Fitting a helical minibinder to a DUF985 domain-containing protein

The site on this DUF985 domain-containing protein from Bacteriovoracales poses a mixed chemical problem. Aliphatic and aromatic side chains from strands and loops form a greasy patch, bordered by carboxylates and a few basic groups. A binder has to cover the patch while accommodating the charges around it.

Target sequence: MKHYEEVIKKLDLVPLPEEGGFFRETYRSNRVVSSEELGEKCESTVIYYLITDDSFSALHLVDMDEVFHFYAGSPVEMFQINEKGEGSKITIGNDIFNDEIPQVIVPHGVWQGTKLKDPKEGDWALLGCTVAPGFEIENFHIKNRKELCIEFPHLAEDIARYTN

Starting binder, 86 residues: MRRRREARRKFHRTLFIFALIESLLHYKNIQDREFERLLQQFKRYRERNGGNDSEEIRRLYEQARELLRRLREQVRRRRRRRRRRR

Predicted structure:
């Protein structure tokens, strides 16, 4: 039994279809906010999110701002494509003295993908993800490798590494 | 073409909603017969059509959304009862 299977059991995580990895929603606010762009949403939602050596967070886009917090495990690399079509990479982890950042913002409208940085068998990373205003499925967008490479041909190599 | 893309999107979103429901039921140790019934309908849909019948998937999607909304409200009411005046 790989160690991350114990993490999945302990935290009651389930697989996240399409995007990848494992998750559980731990918080959904009962307060409501409204905007012209998003309509009525709860104020925030929070999940546990787990990436393993057999999984990764495929490139996707959320209509709200998302904050990632590193909790435990091995560092991950996040690839972002901003609204100008510019790619960037961030190492997320808890070793602040070795170029790892424990908290990362993904602004709304930014494509994001995340995977273990230098995976060894059985490696995993546990993160927290906050979305504000709160996450709803209509605000989640994913495209396949071909579609993303047509839209961002200059990023094809990185897109290939963060898609199925 | 537009209808096929929308049907494919609803199919994937329905899968996502089922994961959300399953997570909620598992964590809260709740059984729900409507979810069991709806999941079986979705499995039959997938086997029959490969996910191509836009009217049937639209119905399944809306039922899954309503079920998730109901279950979230049920959990919210249980928390309010536990926090009532003491």
């Amino acid at each position: 039994m790989k160690h991350y299977e114990e993490v999945i059991k302990k935290l009651d995580l389930v697989p996240l279809p399409e995007e990848g990895g494992f998750f559980r929603e731990t918080y959904r606010s009962n307060r409501v906010v409204s905007s012209e762009e998003l309509g009525e949403k709860c104020e925030s939602t929070v999940i546990y999110y787990l990436i393993t050596d057999d999984s990764f967070s495929a490139l996707h886009l959320v209509d709200m701002d998302e904050v990632f917090h590193f909790y435990a495990g091995s560092p991950v690399e996040m690839f972002q494509i901003n609204e100008k079509g510019e790619g960037s990479k961030i190492t997320i982890g808890n070793d602040i003295f070795n170029d790892e950042i424990p908290q990362v913002i993904v602004p709304h409208g930014v494509w994001q993908g995340t995977k273990l940085k230098d995976p060894k068998e059985g490696d995993w990373a546990l993160l927290g993800c906050t979305v504000a205003p709160g996450f709803e499925i209509e605000n989640f967008h994913i495209k396949n490798r071909k579609e993303l490479c047509i839209e961002f041909p200059h990023l094809a190599e990185d897109i290939a590494r963060y898609t199925n | 073409m537009r209808r096929r893309r929308e049907a494919r999107r609803k199919f994937h979103r329905t899968l996502f909603i089922f994961a959300l429901i399953e997570s909620l039921l598992h964590y809260k140790n709740i059984q729900d017969r409507e979810f069991e019934r709806l999941l079986q309908q979705f499995k039959r849909y997938r086997e029959r059509n490969g996910g191509n019948d836009s009217e049937e998937i639209r119905r399944l999607y809306e039922q899954a959304r309503e079920l998730l909304r109901r279950l979230r409200e049920q959990v919210r009411r249980r928390r309010r009862r536990r926090r009532r005046r003491r």

All structures and outcomes here are computed, with no affinity measurements behind them. The binder lays helix 1 across the patch and reaches the border with helix 3. Each variant is built on the best design so far, the incumbent, and compared with it.

Regarding the target, the F16M variant is predicted to be a far worse binder than the incumbent. The binder's F16 sits in the middle of helix 1, against target L16, F135, I137 and F140. With methionine there, no reliable binding arrangement emerges. A flexible, unbranched chain may be too poorly defined in shape for this pocket.

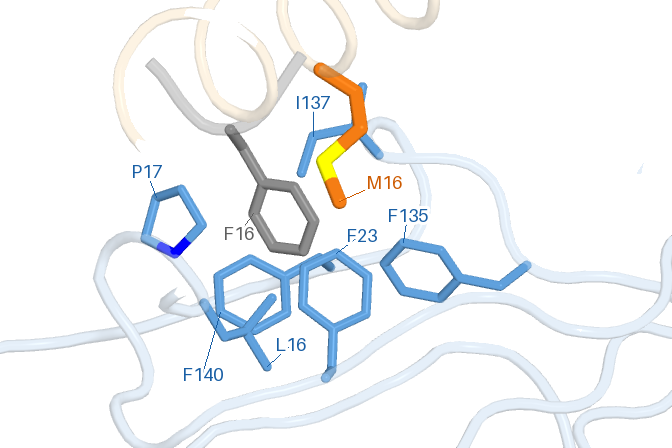
F16M near target L16, F135, I137 and F140, with the old side chain gray, the new one orange and target residues blue. Each close-up shows one of several predicted models, with close polar atoms joined by dashes; only those that persist from model to model count as bonds in the text.

The combination R13E, F16Y, Y27W and R72E is likely a major setback. In the incumbent, R13 touches target I137 and E138, Y27 rests against target D12 and R24, and R72 on helix 3 pairs with target E25 and E136. The variant has no dependable placement. Its new glutamates would face acidic surface and its tyrosine would bring a hydroxyl into the greasy patch, but the blame cannot be apportioned.

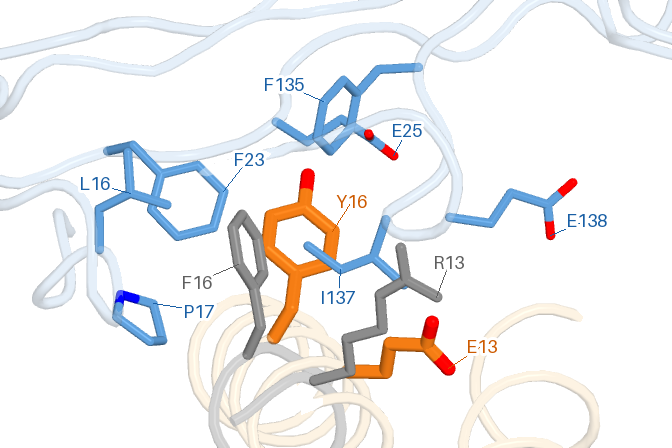
F16Y and R13E near target L16, F135, I137 and E138.

As for A19K with L20F, this binder is predicted to hold the target more loosely. The incumbent's A19 lies against target P17, and its L20 against target F23. Both replacements are bulkier, so crowding under helix 1 is plausible, though the variant's position is too uncertain to show it.

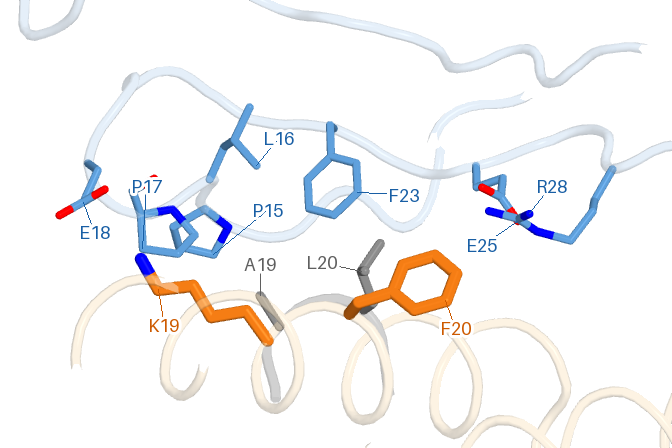
L20F and A19K near target P17 and F23, with the variant laid onto the earlier design's pose.

The variant with S23I and R72W is expected to be a worse binder than the incumbent. Isoleucine replaces a small polar side chain beside target V14, while tryptophan removes the charge that pairs with target E25 and E136. No convincing complex results, and either mutation could be responsible.

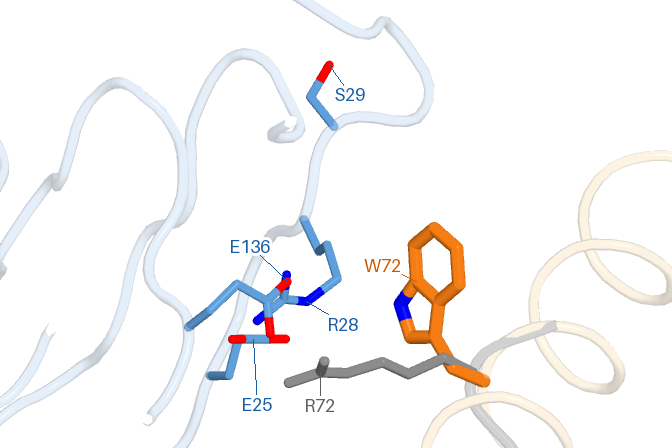
R72W near target E25, R28 and E136, with the variant superimposed on the earlier pose.

H26G with R72G is likely a large step backward. The binder gives up the histidine that hydrogen-bonds to target D12 as well as the salt-bridging arginine, and its placement becomes uncertain. Glycine also tends to destabilize helices, so the cost may involve both folding and contact.

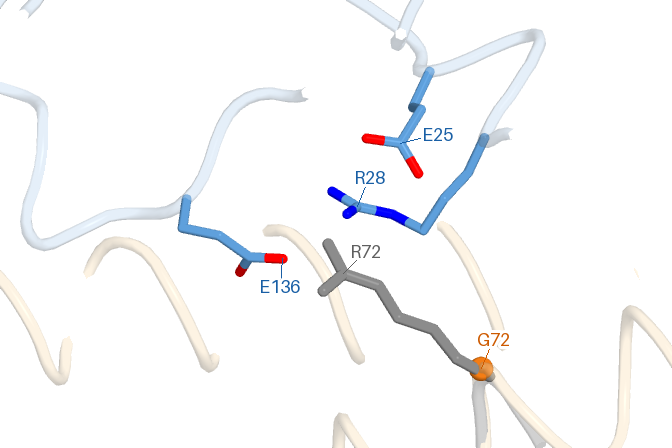
R72G near target E25, R28 and E136, with the variant overlaid on the earlier pose.

With R13K, the binder is predicted to grip the target more tightly. Arginine packs against target I137 and E138 and hydrogen-bonds to the E138 backbone; lysine keeps I137 but bonds to the backbone of target F140. Elsewhere, binder R9 gains a salt bridge to target E147, and R65 on helix 3 now touches target I137 and pairs with E138. The slimmer cation may let both helices settle against this loop. R13K is carried forward.

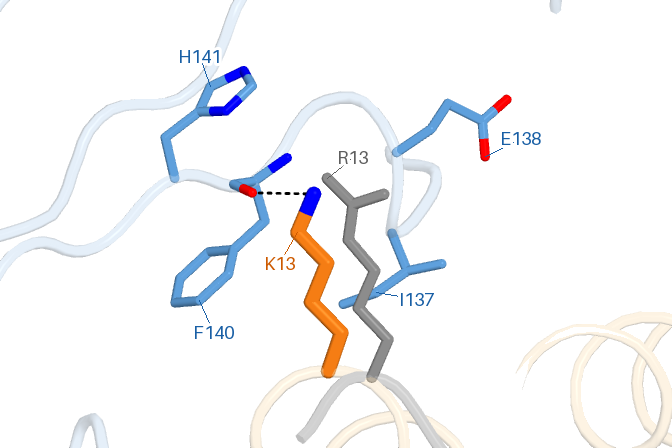
R13K beside target I137, E138 and F140.

Against this target, the F16I variant is modelled as a better binder than the incumbent. Isoleucine keeps the contacts with target L16, I137 and F140 and loses the one with F135. Near the start of helix 1, binder R5 now reaches target E147, and R9 packs on target I142 and hydrogen-bonds to its backbone. An aromatic ring is evidently dispensable. A compact, branched side chain may seat the helix in a way methionine does not, although methionine was tried before R13K was present. F16I is kept.

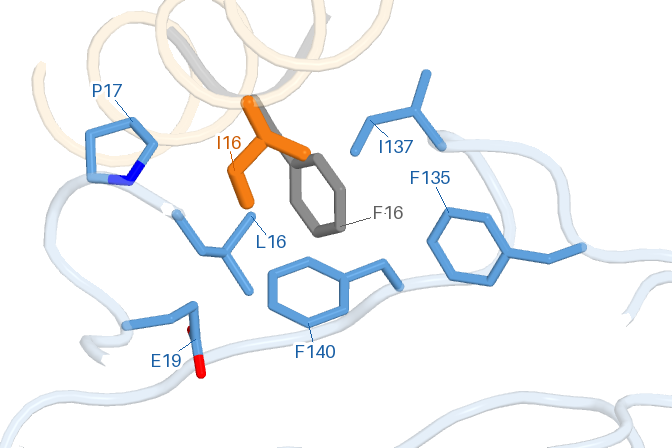
F16I among target L16, P17, F135, I137 and F140.

R65K with R72K is likely a severe setback. Binder K65 still touches target I137 but loses the salt bridge to E138. K72 keeps target E136, loses E25 and remains close to the like charge of target R28. Since both mutations preserve charge, the reach and broad hydrogen-bonding head of arginine seem to matter at one or both of these helix 3 positions.

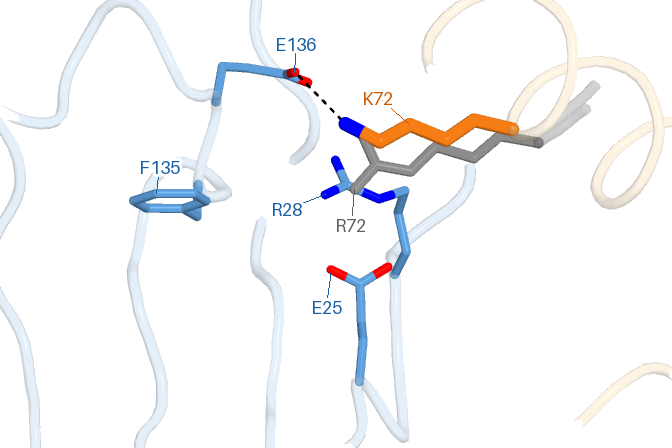
R72K near target E25, R28 and E136.

For R72Y, the prediction is much looser binding. Tyrosine cannot replace the binder's salt bridges to target E25 and E136, and the variant finds no credible position. Because this mutation stands alone, it is the clearest sign that R72 earns its place despite the nearby target R28.

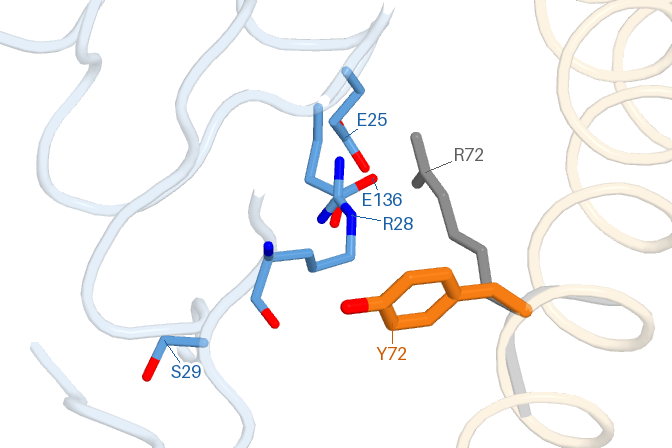
R72Y near target E25, R28 and E136, with the variant laid onto the earlier pose.

The variant carrying R5H, K13F, Y27Q and R72D is computed to be a worse binder than the incumbent. It also docks differently. Binder position 13 leaves target I137 and F140 for V14, F23, R24 and E25, while D72 lands on target P15. H5 gives up the salt bridge to target E147 and only grazes N30, and Q27 leaves target D12 and R24 to brush E18. With the whole binder displaced, these contacts say little about any one mutation in the original arrangement.

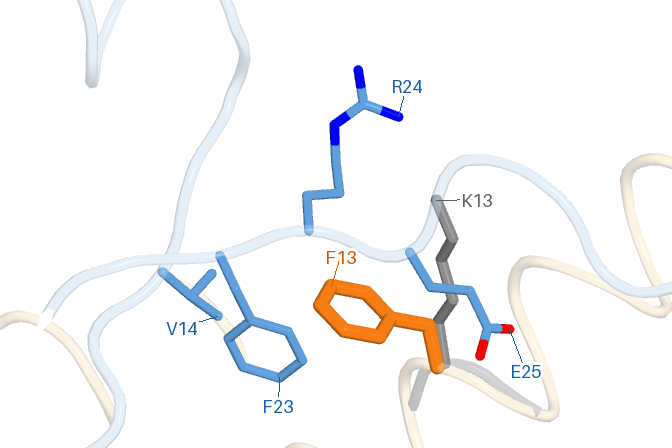
K13F near target V14, F23, R24 and E25, with the old binder laid onto the new pose.

Together, R9E, K13E, L20K and R65Q are likely a heavy loss. They reverse the charge facing target E147, remove the donor to the target's F140 backbone, put a cation against target F23 and neutralize the partner of target E138. No trustworthy complex is found. Each change looks chemically unfavorable, but none is tested separately.

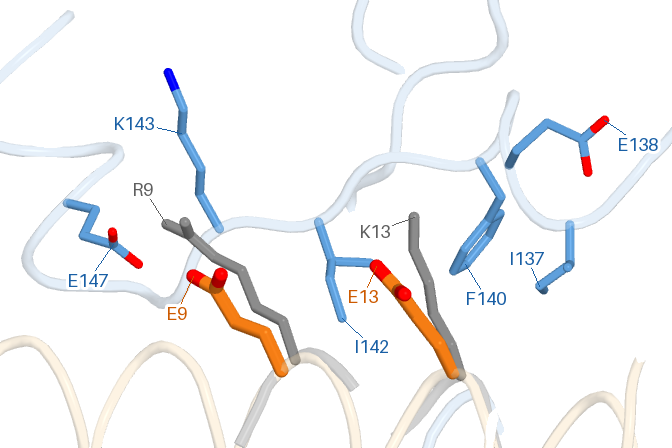
R9E and K13E near target E138, F140, I142 and E147, with the variant overlaid on the earlier pose.

With H12I and E22L, the binder is expected to hold the target far more loosely. The incumbent's H12 packs against target E18 and I142, whereas its E22 has no persistent contact with the target. The variant's placement is unresolved, and the contacts do not explain the size of the drop.

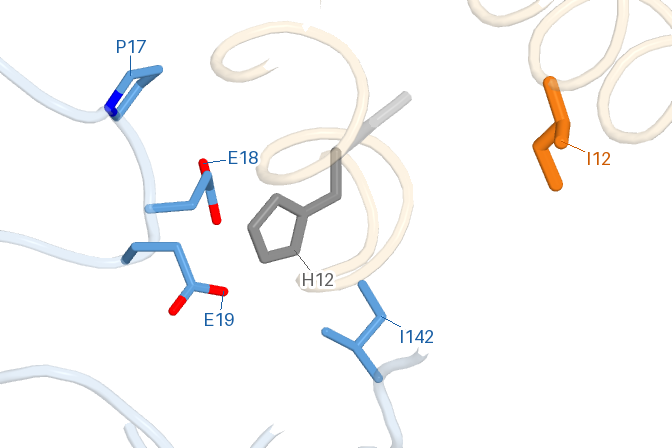
H12I near target E18 and I142, with the variant superimposed on the earlier pose.

The H12R variant is predicted to be a far worse binder than the incumbent. Arginine might seem a natural partner for target E18, yet no well-defined complex forms. Binder position 12 also lies against target I142, and a long charged side chain may fit that space poorly.

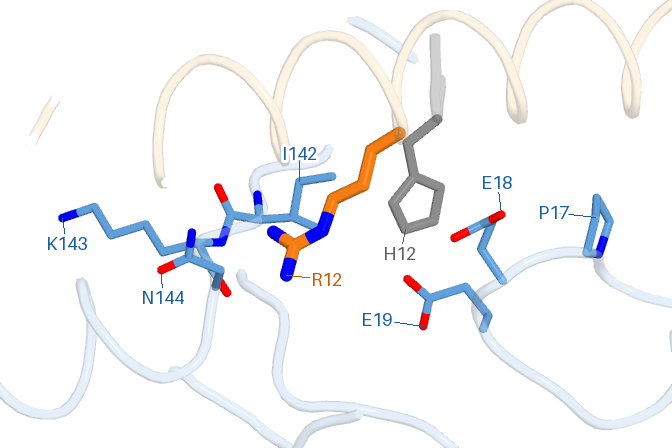
H12R near target E18 and I142, with the variant laid onto the earlier pose.

S23D with Y27Q is likely an improvement. Binder S23 touches only target V14; aspartate adds F23 and R24 and hydrogen-bonds to the backbone of E25. Q27 lets go of target D12, keeps R24 and also bonds to the E25 backbone. Binder H26 regains its hydrogen bond to target D12, while A19 loses target P17 and R72 loses its salt bridge to E25. Polar groups engaging the strand's backbone plausibly outweigh those losses, though the credit belongs to the pair. Both mutations join the incumbent.

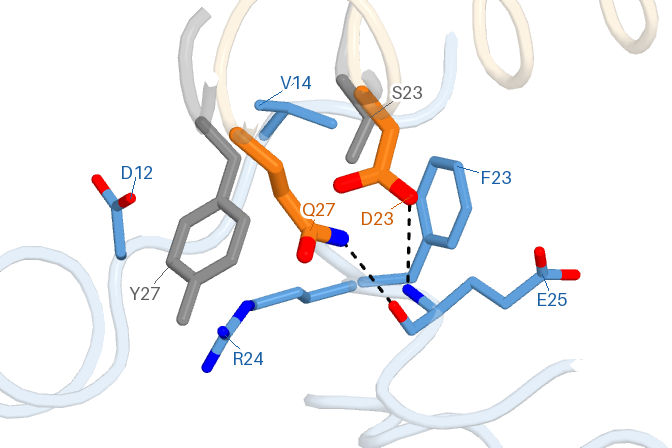
S23D and Y27Q beside target D12, V14, F23, R24 and E25.

For H12I, L20M, H26K and R37E together, the prediction is tighter binding. Binder I12 keeps the contact with target I142, M20 shifts from target F23 to F135, and K26 replaces a hydrogen bond to target D12 with a salt bridge while releasing V14. On helix 2, neither the old R37 nor E37 makes lasting contact. Binder R8 gains a salt bridge to target E18 and I16 reaches P17, while L15 loses target E18 and A19 loses F23. The new ion pairs may help, but no mutation is isolated. H12I is tolerated here, so its earlier poor showing may reflect E22L or the different background. All four are kept.

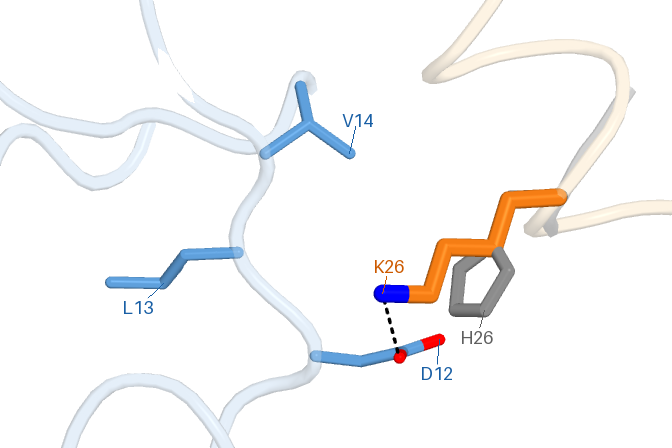
H26K beside target D12, L13 and V14.

This last variant is the best overall and is predicted to bind far better than the start, with a confidently modelled interface. It carries H12I, R13K, F16I, L20M, S23D, H26K, Y27Q and R37E.

Final binder: MRRRREARRKFIKTLIIFAMIEDLLKQKNIQDREFEELLQQFKRYRERNGGNDSEEIRRLYEQARELLRRLREQVRRRRRRRRRRR

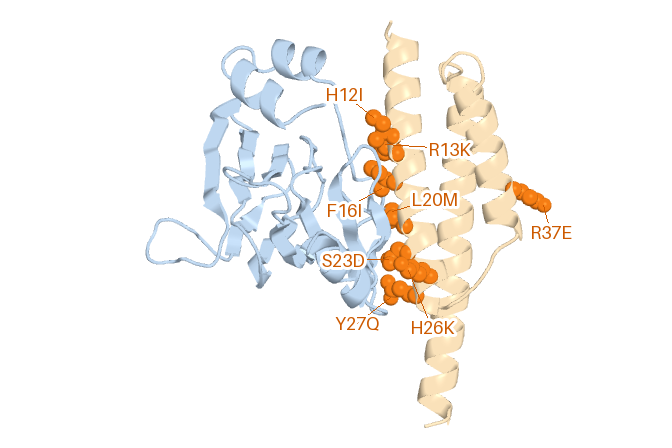
The final complex, with the target pale blue, the binder pale orange and side chains that differ from the start as orange spheres.

The predictions favor a nonpolar stripe on helix 1, with binder I12 against target I142, I16 against P17, I137 and F140, I17 against I137, and M20 against F135. They also favor polar groups that engage the target's backbone: binder K13 at I137 and F140, R9 at I142, and D23 and Q27 at E25. The acidic border is best met with cations, pairing binder R8 with target E18, R9 with E147, K26 with D12, R65 with E138 and R72 with E136. Support is most direct for lysine at 13, isoleucine at 16 and arginine at 72; the other preferences rest on grouped mutations or modelled contacts. The computed results argue against methionine at 16, arginine at 12 and tyrosine at 72 and, less directly, against acids at 9, 13 or 72, added bulk at 19 and 20 together, and swapping both R65 and R72 for lysine.